Design review of a nanobody against a DUF600 family protein

The target is a DUF600 family protein from Actinomycetota.

Target sequence, possibly a single domain of the protein: MSEQSLVAELVTEIIEDALARLALDRPWESYGLAAEVHDDGSTVQAAYYFDADGTAEPAPMLSRTFTLVELREAVRASDGPSWDVFVLKIHRASGQAATRALTGDEAAEWSLLPEDDARLVELLRSRPDDFQGPIG

Starting nanobody, numbered sequentially along the chain rather than by an antibody scheme: EVQLQESGGGLVQAGGSLRLSCAASGSTFNILGMGWYRQAPGKQREVVAVITKRGFTNYVDSVKGRFTISRDNAKNTVYLQMNSLKPEDTAVYYCNVDYRQGSGNDEWGKGTLVTVSS

Predicted complex (target, then binder):
């Protein structure tokens, strides 16, 4: 199996893992998750629902944290960019899941420290340029 | 194991469009998702887009806004609509499945060649 086939498999797993834990019986318009992945394999996550009126509430995080570690290694093996923060955004109505891999100074701006929660919520809020239109 | 057949490739000028098809036969009960991949000359095969079991889509940045993956469950077919094609999209395109309890299919299909001329 090529490293890119593994990358696609792991991204699919991450998206489906998140969807399986999201509260599908309550209204939410979008979901945002950030995860720090450290060299020792430890992870720190934060996740939020966003409702139609813009209200943000804490949301379930990924339960399979080793999948993030595996993804980081698979990207490196396929000559992809190194990264330290993984971002997942899901837009419910369009059925789109956007992913980003952040490193260096950009990753540092996505701080998961408790004092940075308000900024992180705004970074995880869906924006029009996170997704593409439903018709291509 | 699910059998997959790619089609729809061809020669097109930059700015043009093509629609690729991936017809699946066999049981899809245990698949977690399906993906499109491409391999340009001298490069490794790379993921282009995935569509998950629940129908959620993800794209690599270089095709975002130009390519759309979709599925027709009645026909067991996954599509890749490619718009605003660029010469750098020239590659052999492949589809595969993600079973999760194992890897995707062990053997890749022949793929379908997309050539984008400038």
């Amino acid at each position: 199996m090529s490293e890119q086939s593994l990358v696609a498999e792991l991204v699919t797993e991450i998206i489906e893992d998140a969807l399986a834990r999201l509260a599908l019986d309550r209204p939410w318009e979008s979901y945002g998750l950030a995860a720090e992945v450290h060299d020792d394999g430890s992870t720190v996550q934060a996740a939020y629902y966003f409702d139609a009126d813009g209200t943000a509430e804490p949301a379930p995080m990924l339960s399979r944290t080793f999948t993030l570690v595996e993804l980081r290694e698979a990207v490196r093996a396929s000559d992809g960019p190194s990264w330290d923060v993984f971002v997942l955004k899901i837009h419910r109505a369009s059925g789109q899941a956007a992913t980003r891999a952040l490193t260096g100074d950009e990753a540092a701006e996505w701080s998961l420290l408790p004092e940075d929660d308000a900024r992180l919520v705004e970074l995880l809020r869906s924006r029009p340029d996170d997704f593409q239109g439903p018709i291509g | 194991e699910v059998q997959l057949q790619e089609s729809g490739g061809g020669l097109v000028q930059a700015g043009g469009s093509l629609r690729l098809s991936c017809a699946a036969s066999g049981s899809t009960f245990n698949i977690l998702g399906m993906g499109w991949y491409r391999q340009a000359p001298g490069k490794q095969r790379e993921v282009v887009a995935v569509i998950t079991k629940r129908g959620f889509t993800n794209y690599v940045d270089s095709v975002k806004g130009r390519f759309t993956i979709s599925r027709d469950n009645a026909k067991n077919t996954v599509y890749l609509q490619m718009n605003s094609l660029k010469p750098e999209d020239t590659a052999v395109y492949y589809c595969n499945v993600d079973y999760r309890q194992g890897s995707g299919n062990d053997e890749w299909g022949k793929g379908t060649l997309v050539t984008v001329s400038s």

All structures and binding effects described here are predicted by computation, and none has been measured in a laboratory.

1. F56S, in the binder's CDR2, underperforms the starting design in silico. The F56 ring lies against the target's helix residue L19 and its strand residues I90, G95 and Q96. With serine, the complex cannot be modelled reliably, so the new contacts are unknown. A small hydroxyl side chain probably leaves this largely nonpolar patch uncovered. The starting design remains the incumbent, the best design so far.

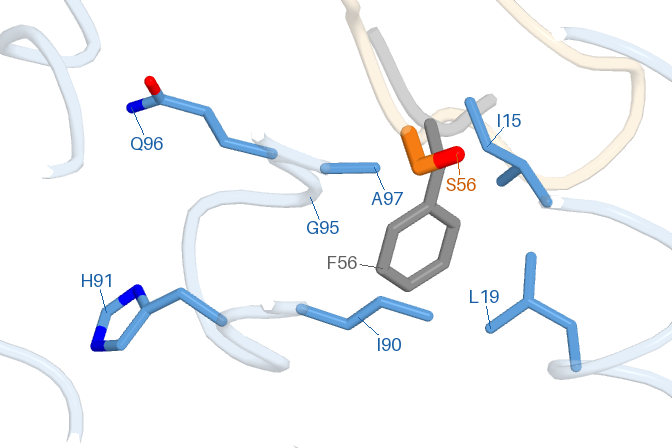
F56S laid onto the earlier design's pose, with the old side chain in gray, the new one in orange and target residues, including L19, I90, G95 and Q96, in blue. In every panel, a dashed line is a polar contact in that particular model; the description keeps to bonds found in a majority of the models.

2. D98H, in CDR3, is predicted to strengthen binding greatly. The binder's D98 sits against the target's E9, putting two negative charges side by side. H98 instead rests on A8, E9 and T12 of the target helix and forms a hydrogen bond with T12. The gain plausibly comes from both relieving the repulsion and fitting a polar ring against the helix. Elsewhere, the binder's V50 shifts from the target's A8 to T12, its V47 loses a backbone hydrogen bond to the target's Q4, and its S103 leaves the target's M1. This variant becomes the incumbent, and D98H is carried forward.

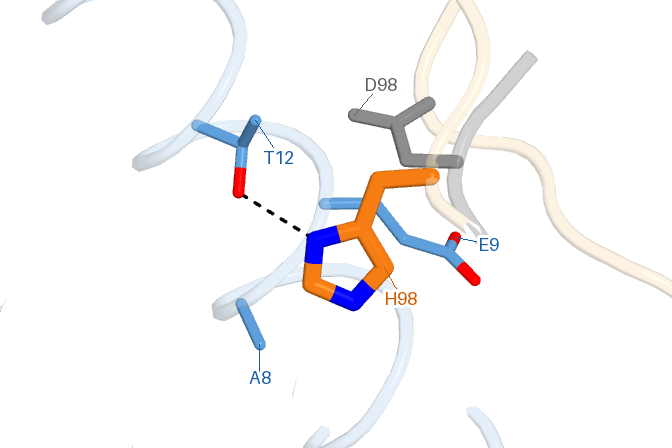
D98H beside the target's A8, E9 and T12.

3. Y59N, in CDR2, comes out level with the incumbent in the prediction. Tyrosine leans on the target's loop residue Q132, while asparagine makes a hydrogen bond to it. The binder also loses the contacts of L32 and V50 with the target's E16 and T12, respectively, and a hydrogen bond from T57 to the target's G95 backbone. The new polar contact may offset these losses, and an aromatic ring seems unnecessary here. The incumbent keeps Y59.

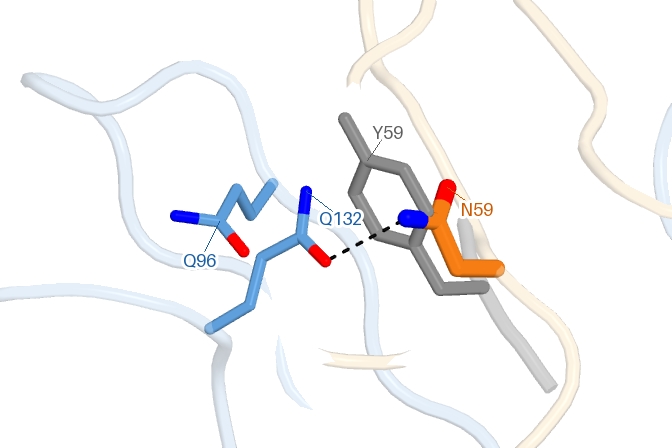
Y59N with the target's Q96 and Q132.

4. F56D falls far behind the incumbent in the prediction. As with serine, no dependable binding arrangement emerges to replace the one in which the ring covers the target's L19, I90, G95 and Q96. Aspartate is short and charged, and a carboxylate is costly to remove from water unless it finds polar partners. The likely problem is the loss of nonpolar surface combined with a charge that this patch cannot accommodate. The mutation is dropped.

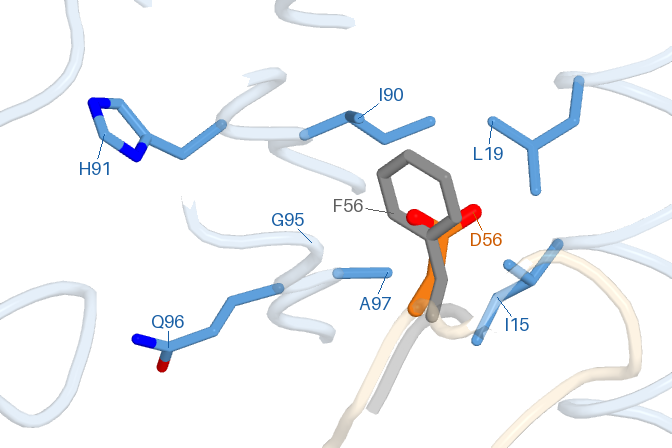
F56D superimposed on the earlier design's pose, near the target's I15, L19, I90, G95 and Q96.

5. T52L, in CDR2, is predicted to weaken binding sharply. The binder's T52 nestles against I15 and E16 on the target helix and forms a hydrogen bond with E16. Leucine touches both and reaches T12 too, but has no hydroxyl to make that bond. Nearby, the binder's R54 loses its backbone hydrogen bond to E16, and its V50 and F56 lose touch with the target's T12 and Q96, respectively. This suggests that a small polar side chain seats the loop better than a larger greasy one. T52 stays.

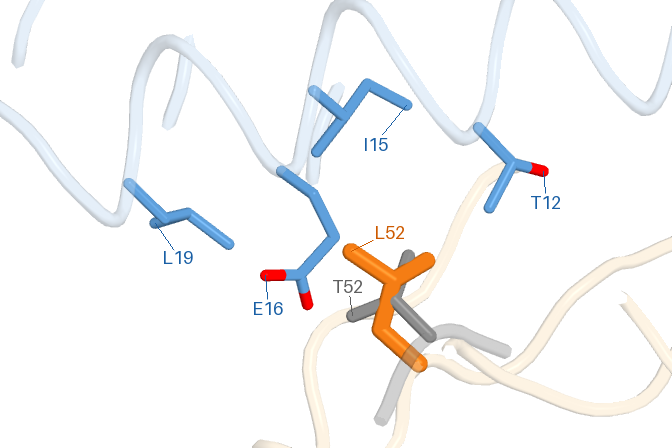
T52L against the target's T12, I15, E16 and L19.

6. T52K underperforms the incumbent by a wide margin in silico. Lysine might seem a natural partner for the target's E16, but the variant's placement is too uncertain to show any such pairing. Taken with the leucine result, this points to a snug site beside the target's I15 and E16, where threonine's short reach and hydroxyl matter more than an opposite charge. The incumbent is unchanged.

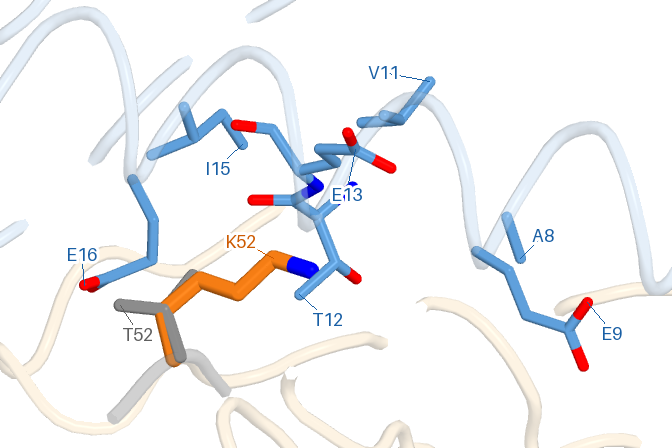
T52K laid onto the earlier design's pose, with target residues including T12, I15 and E16.

7. With F56L, predicted binding is much weaker. Leucine keeps the contacts with the target's L19, I90 and G95 and adds I15, but no longer reaches Q96. The adjacent binder residue T57 also loses a hydrogen bond to the target's G95 backbone. Being hydrophobic is apparently not enough at this position: the flat phenyl ring may fit between helix and strand in a way that a branched side chain cannot. F56 is retained.

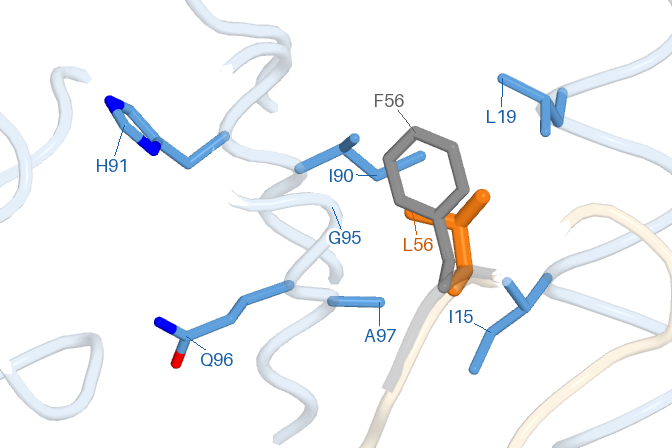
F56L among the target's I15, L19, I90, G95 and Q96.

8. V97E, in CDR3, comes out well behind in the prediction. The binder's V97 only grazes the target's E9, and the glutamate variant yields no trustworthy model of the complex. A new negative charge near E9 could be repelled, or the mutation could disturb the base of CDR3 and the neighboring H98. With so little direct contact to begin with, neither explanation can be confirmed. The incumbent keeps valine.

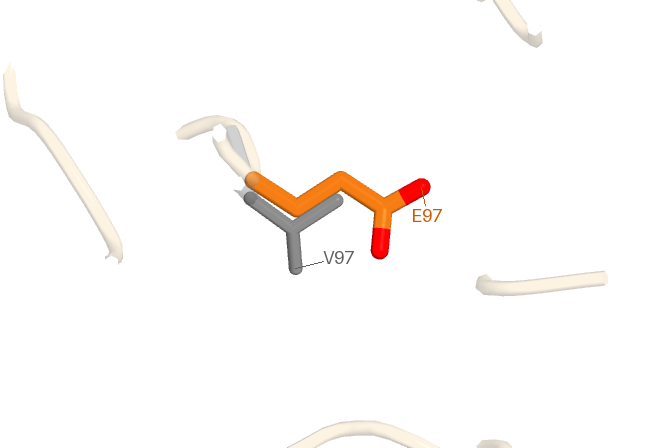
V97E, with no target residue close enough to be drawn.

9. R100K, in CDR3, outperforms the incumbent in silico. In the incumbent, the binder's R100 forms salt bridges with the target's E13 and D17. K100 gives these up and lies near the target's R64, which is also positive, while the binder's L32 loses contact with the target's E16. These changes look unfavorable and do not explain the gain. The variant becomes the incumbent, carrying D98H/R100K forward.

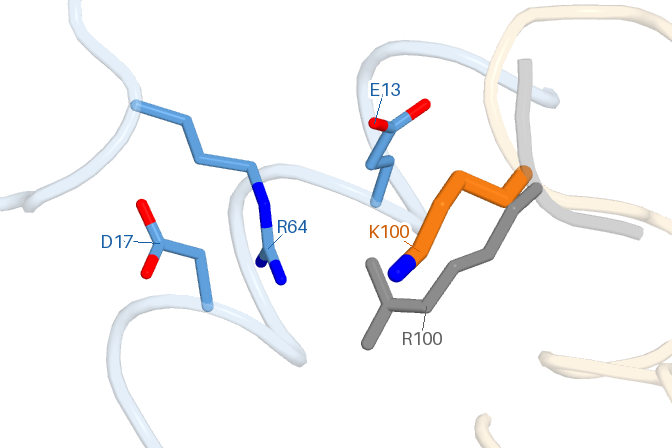
R100K with the target's E13, D17 and R64.

10. G55F, in CDR2, leaves predicted binding essentially unchanged. The binder's G55 has only a glancing contact with the target's G95, and phenylalanine does no more. The ring probably points away from the interface, where it neither clashes nor buries useful surface. The mutation is not kept.

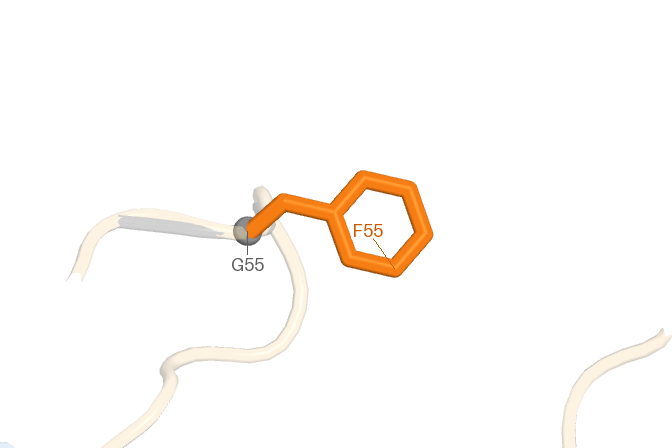
G55F, with no target residue near enough to be shown.

11. For R54G, in CDR2, the prediction is a large drop in binding. The binder's R54 lies along the target's E16, L19 and A20, forms a salt bridge with E16, and also bonds to E16 through its backbone. Glycine preserves only the backbone hydrogen bond. Arginine appears to do two jobs here, covering the helix with its long stem and pairing with the acid through its charged tip. Glycine can do neither and may also loosen the loop, and the incumbent stands.

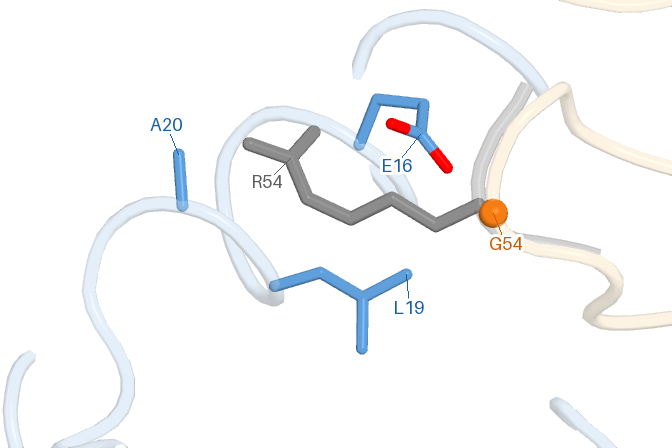
R54G beside the target's E16, L19 and A20.

12. R54I trails the incumbent badly in silico. Isoleucine keeps the contact with the target's L19, but loses A20 and every interaction with E16. The binder's F56 also slips off the target's Q96, and a new hydrogen bond from the binder's S103 backbone to the target's E9 evidently does not compensate. Together with the glycine result, this suggests that the position needs arginine's reach and charge as well as nonpolar bulk. R54 stays.

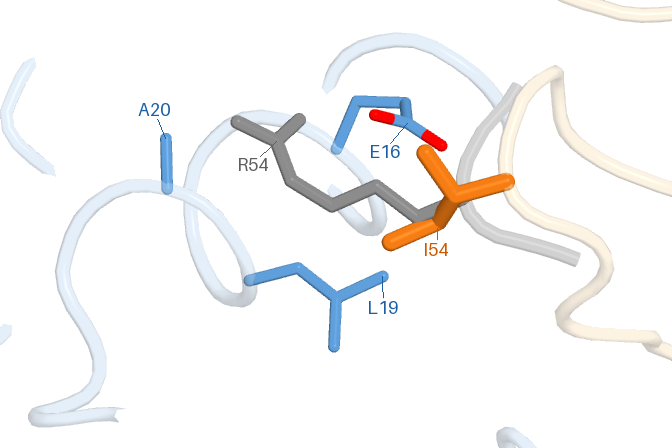
R54I beside the target's E16, L19 and A20.

13. F56W is predicted to bind far more weakly than the incumbent. Tryptophan touches the same target residues as phenylalanine: L19, I90, G95 and Q96. Farther away, the binder's K64 loses contact with the target's F131, and its D106 gains one with the target's M1. These small changes do not account for so large a loss, though the bigger ring may fit less comfortably. Since smaller, charged and aliphatic replacements also fare worse, the site seems to select for phenylalanine's particular size and shape. The mutation is discarded.

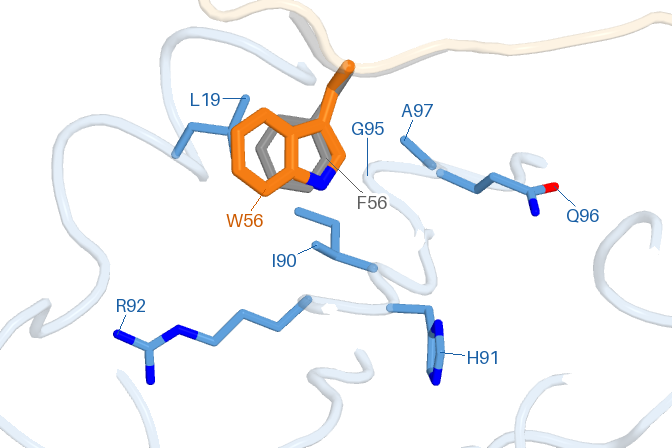
F56W among target residues including L19, I90, G95 and Q96.

14. G55E performs about as well as the incumbent in silico. Like glycine and phenylalanine, glutamate only brushes the target's G95. Tolerance of both a bulky ring and a negative charge supports the view that this side chain faces solvent, even though binder residues 54 and 56 on either side are highly sensitive. The incumbent keeps G55.

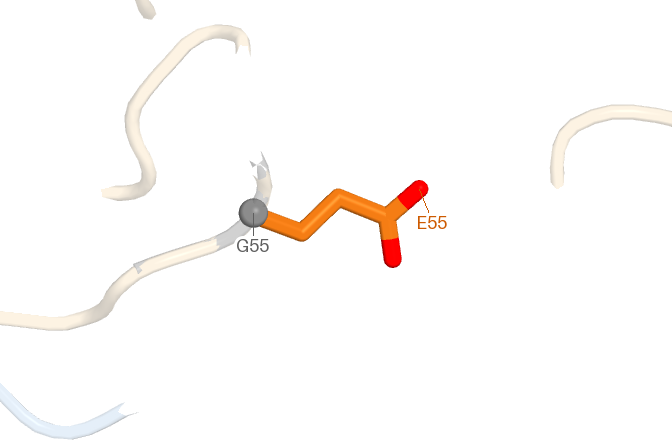
G55E, with no target residue within drawing range.

15. N58D, in CDR2, greatly weakens predicted binding. The binder's N58 touches the target's I15 and forms hydrogen bonds with the target's A97 backbone and T99. Aspartate still bonds to T99 and rests against A97, but loses I15 and the backbone bond. The two side chains are nearly the same shape, so the likely cause is replacing the amide's hydrogen bond donor with a charged acceptor beside the strand. Other contacts shift as well: the binder's V50 moves from the target's T12 to A8, and its F56 and K64 lose the target's Q96 and D129, respectively. N58 is retained.

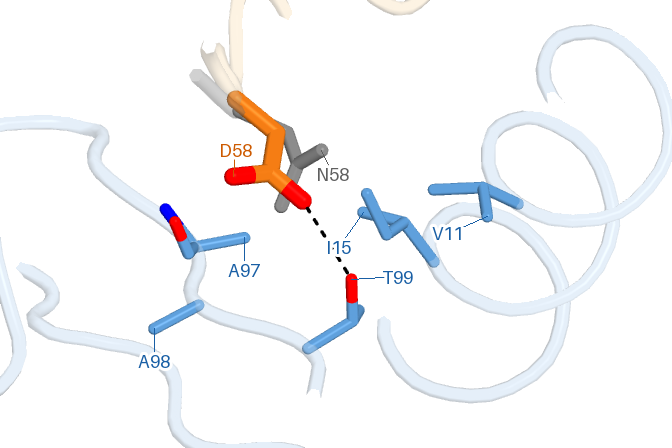
N58D with the target's V11, I15, A97, A98 and T99.

16. T57R, in CDR2, makes no appreciable difference in the prediction. The binder's T57 pairs backbone to backbone with the target's G95 and A97, as neighboring strands do in a sheet, and its side chain also bonds to the G95 backbone. Arginine preserves the pairing and bonds to the target's S94 backbone instead, while the binder's K64 loses its bond to the target's D129. The main chain seems to do most of the work here, leaving some freedom in the side chain. The incumbent keeps T57.

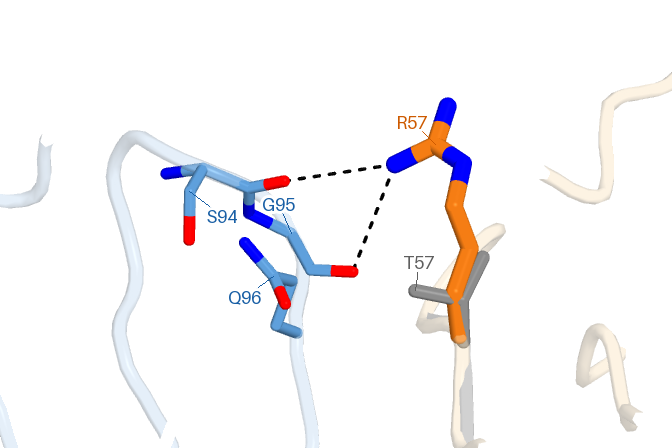
T57R alongside the target's S94, G95 and Q96.

17. Y59K comes out behind the incumbent in the prediction. Lysine still lies against the target's Q132, but lacks the hydrogen bond that asparagine makes there. The binder's framework residue F67 loses its backbone hydrogen bond to Q132, and its F56 loses the target's Q96. A flexible, charged side chain may hold Q132 in place less well than either a ring or a neutral amide. Y59 stays.

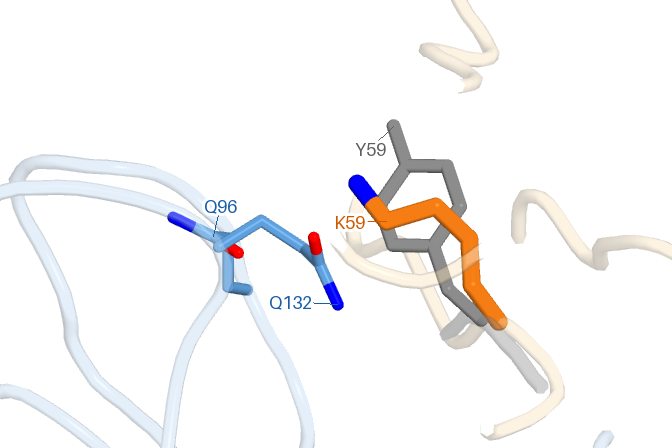
Y59K with the target's Q96 and Q132.

18. N96H, in CDR3, is predicted to weaken binding. The binder's N96 makes no consistent contact with the target, whereas histidine touches the target's E9 and forms a hydrogen bond with it. The binder's L32 also gains the target's T12 and E16. However, the binder's H98 leaves the target's A8 and trades its hydrogen bond to T12 for one to E13, and the binder's Q101 backbone loses its own bond to E13. The new contacts seem to come at the cost of a better CDR3 arrangement, and the mutation is not adopted.

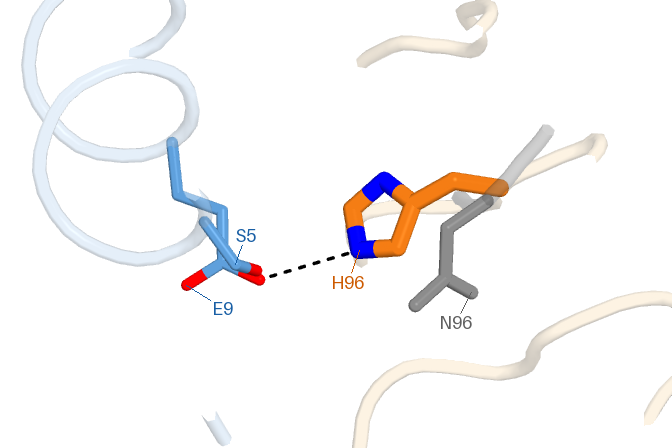
N96H near the target's S5 and E9.

The best design overall is D98H/R100K, which far outperforms the starting design in silico and has a confidently modelled interface.

Final sequence: EVQLQESGGGLVQAGGSLRLSCAASGSTFNILGMGWYRQAPGKQREVVAVITKRGFTNYVDSVKGRFTISRDNAKNTVYLQMNSLKPEDTAVYYCNVHYKQGSGNDEWGKGTLVTVSS

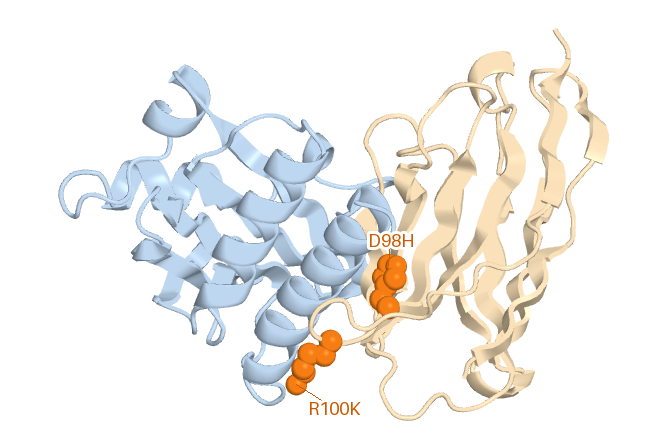
The whole final complex, with the target in pale blue, the binder in pale orange and the side chains that differ from the start as orange spheres.

Against this target, the predictions favor a CDR2 that grips both the helix around I15, E16 and L19 and the strand from G95 to T99. Binder positions 52, 54, 56 and 58 appear to carry that grip. Position 52 prefers a small hydroxyl side chain and position 54 an arginine, both engaging the target's E16. Position 56 prefers phenylalanine over the target's L19 and I90, and position 58 a neutral amide that can donate a hydrogen bond to the strand. The backbone pairing at binder position 57 is worth preserving, although that side chain and the one at 55 tolerate the changes tried. Position 59 accepts tyrosine or asparagine beside the target's Q132. The framework adds contacts in the model, Y37 and V47 with the start of the target helix and K64, G65 and F67 around the target's Q132, but these positions are untested.

In CDR3, the predictions favor histidine at binder position 98, against the target's A8, E9 and T12, and lysine over arginine at 100, for reasons that remain unclear. They argue against acidic side chains at binder positions 56, 58, 97 and 98, extra bulk at 52, a smaller or larger side chain at 56, loss of the arginine at 54, lysine at 59, and a new contact at 96 that shifts H98 on the helix.